Scientist: Which surface does this 70-residue minibinder cover on its target, a bacterial Peptidase M15A C-terminal domain-containing protein?

The target sequence is MTMREFYKPKHFLTRELVDKETFATFGESALMFFDVRLLKTIDGIREHFNKPITINNWHVGGPYDSRGLRRPADKTGADYSQHRFGRAVDFNVREMSADEVRKYIIAHQNEFPFNEICAMELDVSWVHIDFRNISHNGIYLFKG

The starting binder is MSAEELRLELRAEFQEFAELLRNVPEYGPYAAVIVMQFEEYGNSDDKELREENRFRIRRFIEKLKEKERR

Co-folded model of the target and the binder:
């Protein structure tokens, strides 16, 4: 039986989307843990802004290892966080504040690459988007 | 197909999954992610999302088998 191939981001390494242990265990196969809408959306966001985007950076000595997939043993965030389902990503766009990026996304939420985003967190210094299974008109905006 | 119908269809694969996982205990936390994702999509009307979760489970089983062969 022929198995489907996962969508592979053009602009992000898999190690930017998972923690160190997950990447050591699965390598490129770690993409199986993600909602494809998340992967296509973050790729499109990178193309749209045409600026570097920071998700995880542990692989270059940075402090971020929980902005993509979170394991059940990871105590970051809520127990049923969308990060644990492979449906959330936290990021910053270089030279733009999180507030600037959020305002842009809200204003263009019906246009590619923003049109599949289901929820977004307000009032944090990063941009959190996720693809939770809800019925909502437009992006569901929430505070942590 | 409902998530319950899909889970029943994949019952043999879940049993195989559990058997293989005993030999690769370091994959346990990741197995939980796959199962939680499958349960979360259970009531989705989106056929493509249901099929994607089916694919994830089968791909994870392939990774377990690869580890055993090595």
């Amino acid at each position: 039986m022929t198995m489907r191939e996962f969508y592979k981001p053009k602009h992000f390494l898999t190690r930017e989307l998972v923690d160190k242990e997950t990447f050591a265990t699965f390598g490129e196969s770690a993409l199986m843990f993600f909602d494809v809408r998340l992967l296509k959306t973050i790729d499109g966001i990178r193309e749209h802004f045409n600026k570097p985007i920071t998700i995880n950076n542990w692989h270059v000595g940075g402090p971020y290892d929980s902005r993509g997939l979170r394991r059940p043993a990871d105590k970051t965030g809520a127990d049923y966080s969308q990060h644990r389902f492979g449906r959330a990503v936290d990021f910053n766009v270089r030279e733009m504040s999180a507030d600037e990026v959020r305002k842009y996304i809200i204003a263009h939420q019906n246009e590619f690459p923003f049109n599949e985003i289901c929820a977004m967190e307000l009032d944090v210094s990063w941009v959190h988007i996720d693809f939770r299974n809800i019925s909502h008109n437009g992006i569901y905006l929430f505070k942590g | 197909m409902s998530a319950e119908e899909l889970r029943l269809e994949l019952r043999a694969e879940f049993q195989e999954f559990a058997e293989l996982l005993r030999n690769v205990p370091e994959y346990g936390p990741y197995a939980a992610v796959i199962v939680m994702q499958f349960e979360e999509y259970g009531n989705s009307d989106d056929k493509e999302l249901r099929e994607e979760n089916r694919f994830r489970i089968r791909r994870f089983i392939e990774k377990l088998k690869e580890k055993e062969r090595r």

Colleague: Its second and third helices lie across a hydrophobic patch formed by target F6, F26, M32, F33 and F85, bordered by the charged R4, E5, D35, R37 and R87. All structures and outcomes here are computed predictions, with no binding measurements behind them.

Scientist: Is binding preserved, improved or reduced following Y27G and A32Y?

Colleague: Reduced, by prediction. In helix 2, binder Y27 rests against target T25 and F26, while A32 only grazes target P72. Glycine removes a ring and tends to loosen helices, and tyrosine adds bulk. Either could explain why the candidate has no reliable placement.

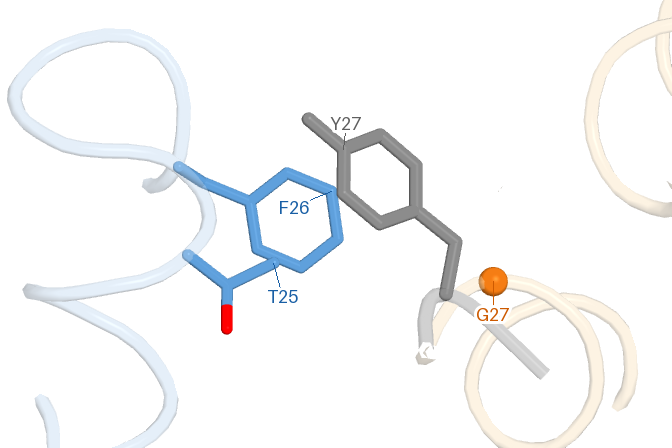
Y27G beside target T25 and F26, with the old side chain gray, the new one orange and target residues blue. The close-ups each come from a single predicted structure, whose polar contacts are dashed; some don't hold up in repeat predictions, and the text doesn't count them.

Scientist: Might the E40K, R59K and F60A variant bind more poorly?

Colleague: Yes, far poorer binding is expected. Binder E40, in helix 2, forms a salt bridge with target R87. In helix 3, R59 lies against target F6 and M32, and F60 against F26, M32 and F33. Stripping that ring from the hydrophobic patch is a plausible cause, but the substitutions are not separated.

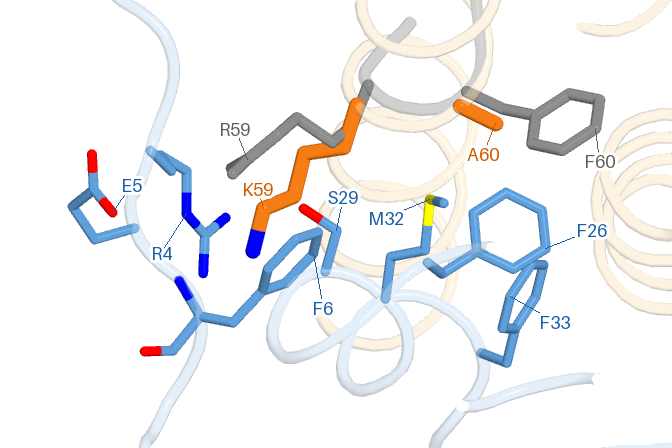
R59K and F60A overlaid on the earlier pose, near target F6, F26, M32 and F33.

Scientist: Consider F55N. Does it raise, lower or preserve binding?

Colleague: It is predicted to lower it. Binder F55, in helix 3, covers the target loop of R4, E5 and F6. With the smaller, polar asparagine, no dependable complex emerges, which suggests this loop needs a broad nonpolar partner.

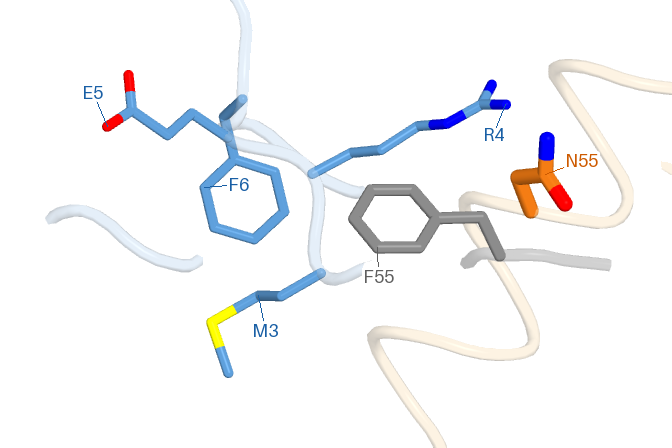
F55N beside target M3, R4, E5 and F6.

Scientist: Would Y30S, Q37W and F60I hurt how this binder sticks?

Colleague: Yes, they're predicted to hurt. In helix 2, binder Y30 hydrogen-bonds to target T22 and touches F26, F33 and R71, while Q37 hydrogen-bonds to the backbone of target F33 and F85. The candidate replaces that amide with a bulky ring and removes aromatics at 30 and 60, so several causes are possible.

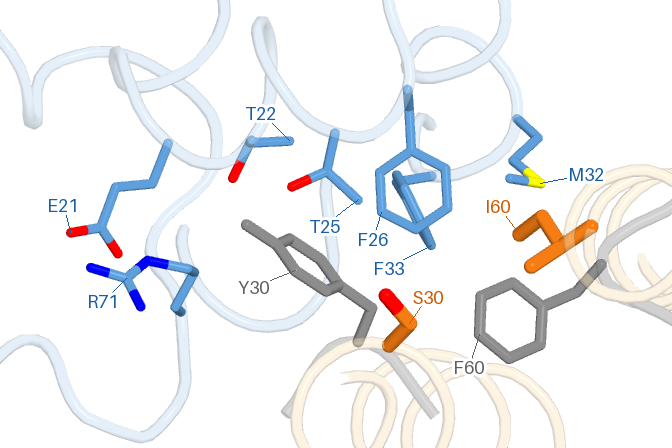
Y30S and F60I overlaid on the earlier pose, near target T22, F26, M32 and F33.

Scientist: Say whether V33I hurts or helps.

Colleague: It helps the predicted binding. Binder V33, in helix 2, touches target F33 and P72. Isoleucine keeps both and also reaches L69 and F85, so its extra carbon probably fills spare hydrophobic space. This becomes the best design so far, the base for further substitutions.

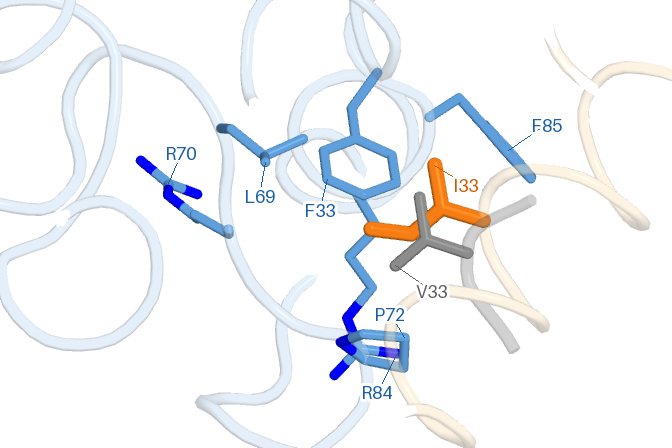
V33I among target F33, L69, P72 and F85.

Scientist: Is binding preserved, improved or reduced following Q37L and R56F?

Colleague: Greatly reduced, in the model. Binder Q37 hydrogen-bonds to the backbone of target F85, and R56, in helix 3, to that of target F34. Neither new side chain can make such a bond, which may be why the binder finds no convincing position.

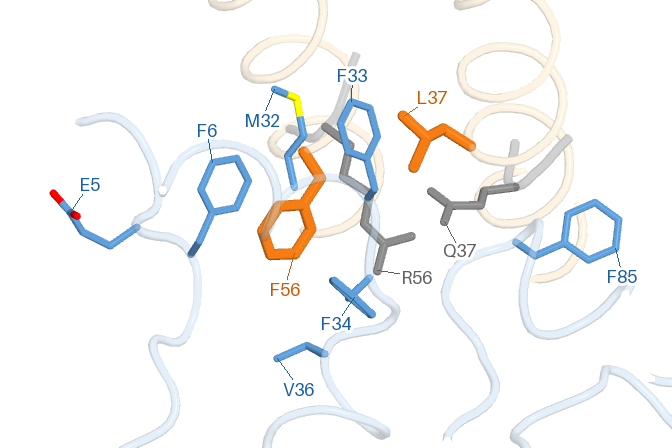
Q37L and R56F overlaid on the earlier pose, near target M32, F33, F34 and F85.

Scientist: Might the I33K and F55Y variant bind more poorly?

Colleague: Yes, much poorer binding is expected. Lysine puts a charge where binder I33 nestles among target F33, L69, P72 and F85. Tyrosine adds a hydroxyl to the ring facing target M3, R4 and F6. The charge looks more disruptive, though this pair cannot establish that.

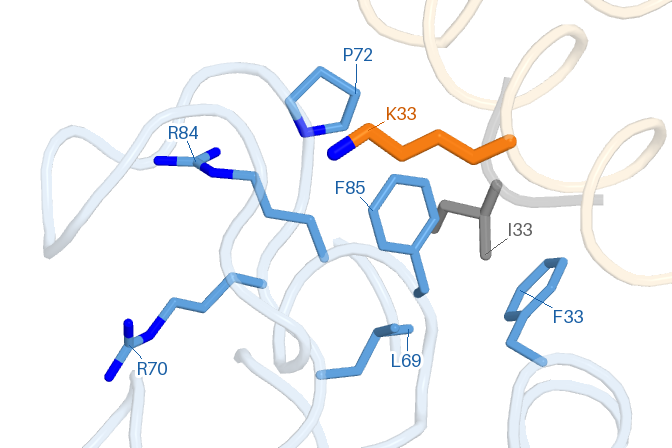
I33K among target F33, L69, P72 and F85.

Scientist: Consider Y27W with E52I. Does that raise, lower or preserve binding?

Colleague: It raises predicted binding. Binder W27 keeps the tyrosine's partners, target T25 and F26, with a larger ring. In helix 3, E52 hardly reaches target R4, whereas I52 lies against E5 and V36. Binder I34 also gains contact with target M32, and R59 a hydrogen bond to target S29. More nonpolar coverage may be the benefit, and both substitutions are carried forward.

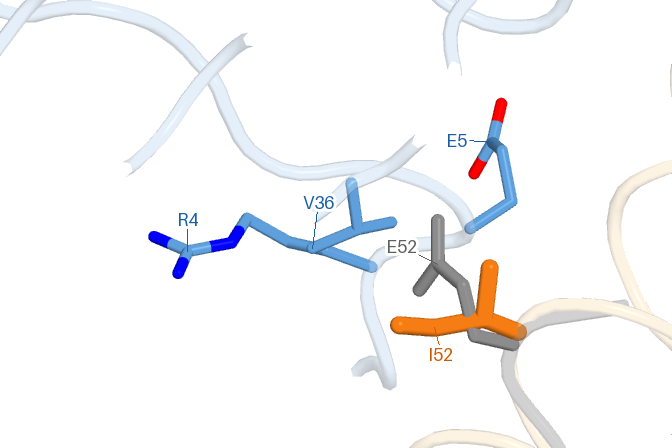
E52I near target R4, E5 and V36, with the two designs superimposed.

Scientist: Would M36F and R59I hurt binding?

Colleague: No, the prediction shows no real effect. In helix 2, binder F36 meets target F85 and R87 just as methionine does. Binder I59 gives up arginine's salt bridge to target E5 and hydrogen bond to S29, keeps M32 and adds M3. With small shifts elsewhere, gains and losses may cancel. Neither substitution is kept.

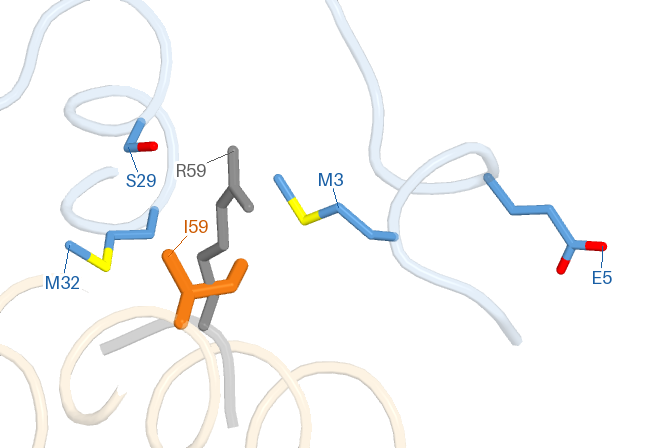
R59I near target M3, E5, S29 and M32.

Scientist: Say whether E40R with F60L hurts or helps.

Colleague: The pair hurts predicted binding badly. Arginine cannot reproduce binder E40's salt bridge with target R87, and leucine offers less surface than F60 to target F26, M32 and F33. The modelled arrangement is too uncertain to show which matters.

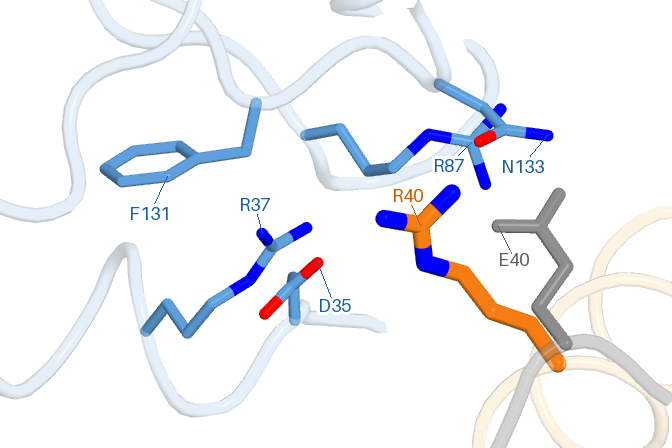
E40R near target D35, R37, R87, F131 and N133.

Scientist: Is binding preserved, improved or reduced following N53Q and R56H?

Colleague: Improved, as computed. Binder position 53, in helix 3, has no lasting target contact either way. At 56, histidine keeps arginine's packing and backbone hydrogen bond with target M32, loses the bond to F34, and adds contact with F6. A compact ring that still hydrogen-bonds may suit this spot, although Q53 could contribute indirectly. Both join the best design so far.

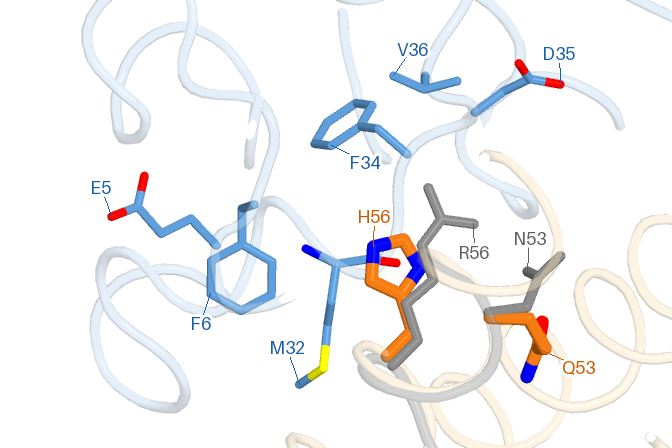
R56H and N53Q near target F6, M32 and F34.

Scientist: Might I33K on its own make the binder stick more poorly?

Colleague: Yes, far more poorly, the model says. Binder I33 now sits against target F33 and F85, and lysine alone is enough to leave the binding position unresolved. Burying a charge between two phenylalanines is probably too costly.

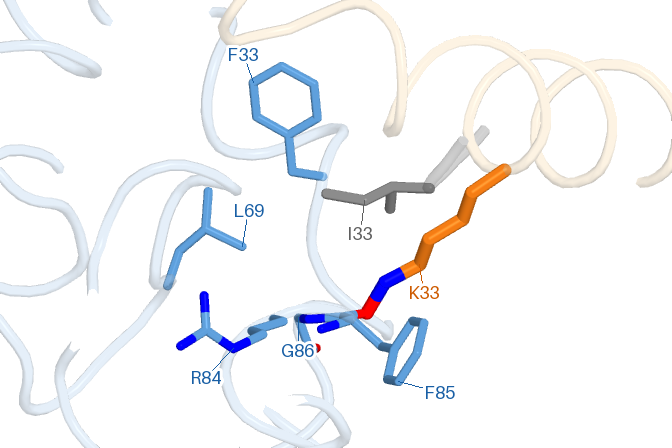
I33K near target F33, L69 and F85.

Scientist: Consider E40R with N43G. Does that raise, lower or preserve binding?

Colleague: It raises it, by prediction. Binder R40 exchanges glutamate's salt bridge with target R87 for one with D35, hydrogen-bonds to the backbone of F131 and touches N133. These gains seem to outweigh the like charges of target R37 and R87 nearby. Binder position 43, in a loop, has no steady target contact before or after, though glycine might help the chain turn. Both are kept.

The contrast with the earlier E40R candidate casts suspicion on F60L, but the binders also differ at 43, 53 and 56.

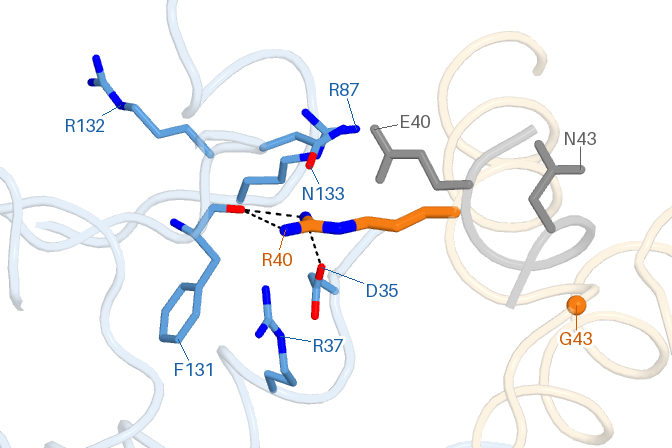
E40R and N43G, with target D35, R37, R87, F131 and N133.

Scientist: Would Q37E, R40M and L49F hurt binding?

Colleague: Yes, they're predicted to hurt severely. Binder Q37 now only brushes target F34 and D35, but glutamate would bring a negative charge near that aspartate. Methionine cannot make binder R40's salt bridge, and phenylalanine may crowd the place where L49, in helix 3, meets target V36. Any of these could contribute.

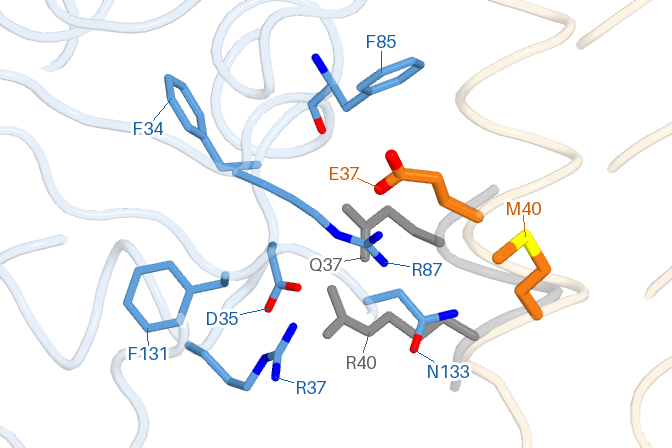
R40M and Q37E near target F34, D35, R87 and F131.

Scientist: Say whether I52F, R58L and R59I hurt or help.

Colleague: Together they help predicted binding. Binder F52 keeps isoleucine's contacts with target F6 and V36 and extends to Y7. Binder I59 gives up target S29, keeps M32 and adds F6, which binder F55 also regains. Position 58, in helix 3, makes no steady target contact with either side chain. Closer hydrophobic packing around target F6 is a likely explanation, though no single substitution can take the credit. All three are carried forward.

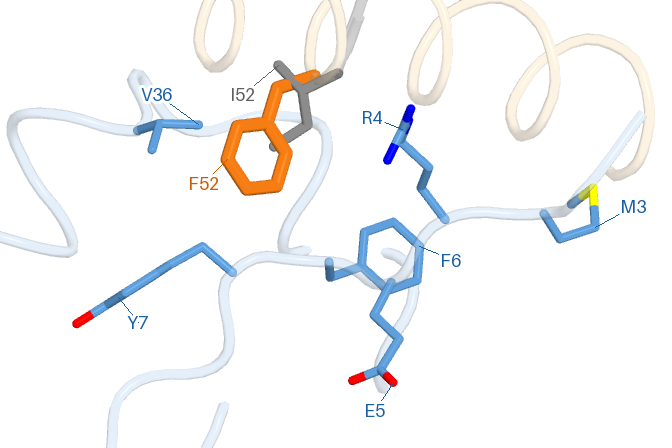
I52F near target F6, Y7 and V36.

Scientist: Is binding preserved, improved or reduced following A32E and M36D?

Colleague: Sharply reduced, in the prediction. Binder A32 has no regular target contact, while M36 leans on target F85. Aspartate is short, charged and poor in helices, so it probably suits that ring badly, although a share for A32E cannot be excluded.

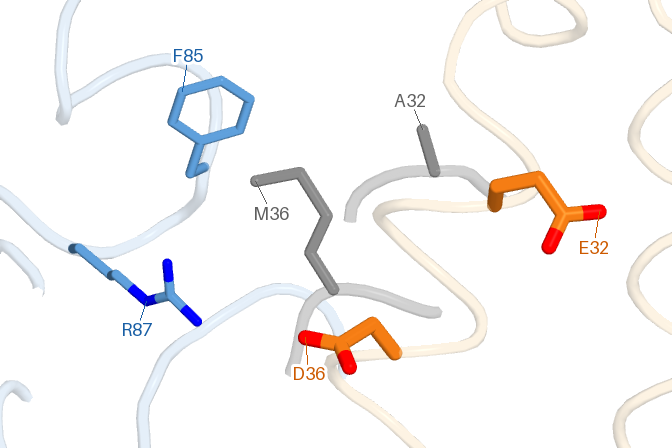
M36D and A32E near target F85 and R87.

Scientist: Which design is best overall?

Colleague: The one combining Y27W, V33I, E40R, N43G, E52F, N53Q, R56H, R58L and R59I, relative to the start. Its predicted binding is far better, and its interface is modelled with confidence.

Its sequence is MSAEELRLELRAEFQEFAELLRNVPEWGPYAAIIVMQFERYGGSDDKELREFQRFHILIFIEKLKEKERR

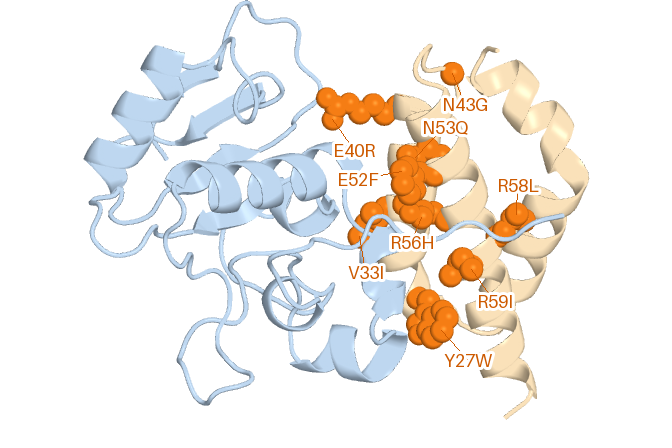
The whole final complex, with the target pale blue, the binder pale orange and side chains that differ from the start as orange spheres.

Scientist: So what does this target want from a binder?

Colleague: The predictions favor broad hydrophobic coverage. Binder W27, Y30 and F60 surround target F26, with Y30 also hydrogen-bonding to T22. Binder I33 and I34 cover target F33, and I33 and M36 meet target F85. Around target F6, the favored side chains are aromatic at binder 52 and 55, histidine at 56 and isoleucine at 59.

Polar groups are favored where they have partners: binder H56 and Q37 bond to the backbone of target M32 and F33 respectively, while R40 and Y41 engage target D35.

The clearest things to avoid, each shown by a single substitution, are lysine at binder 33 and asparagine at 55. The predictions also argue against shrinking F60 or Y30, replacing Q37, or putting aspartate at 36, though those warnings come only from combined substitutions.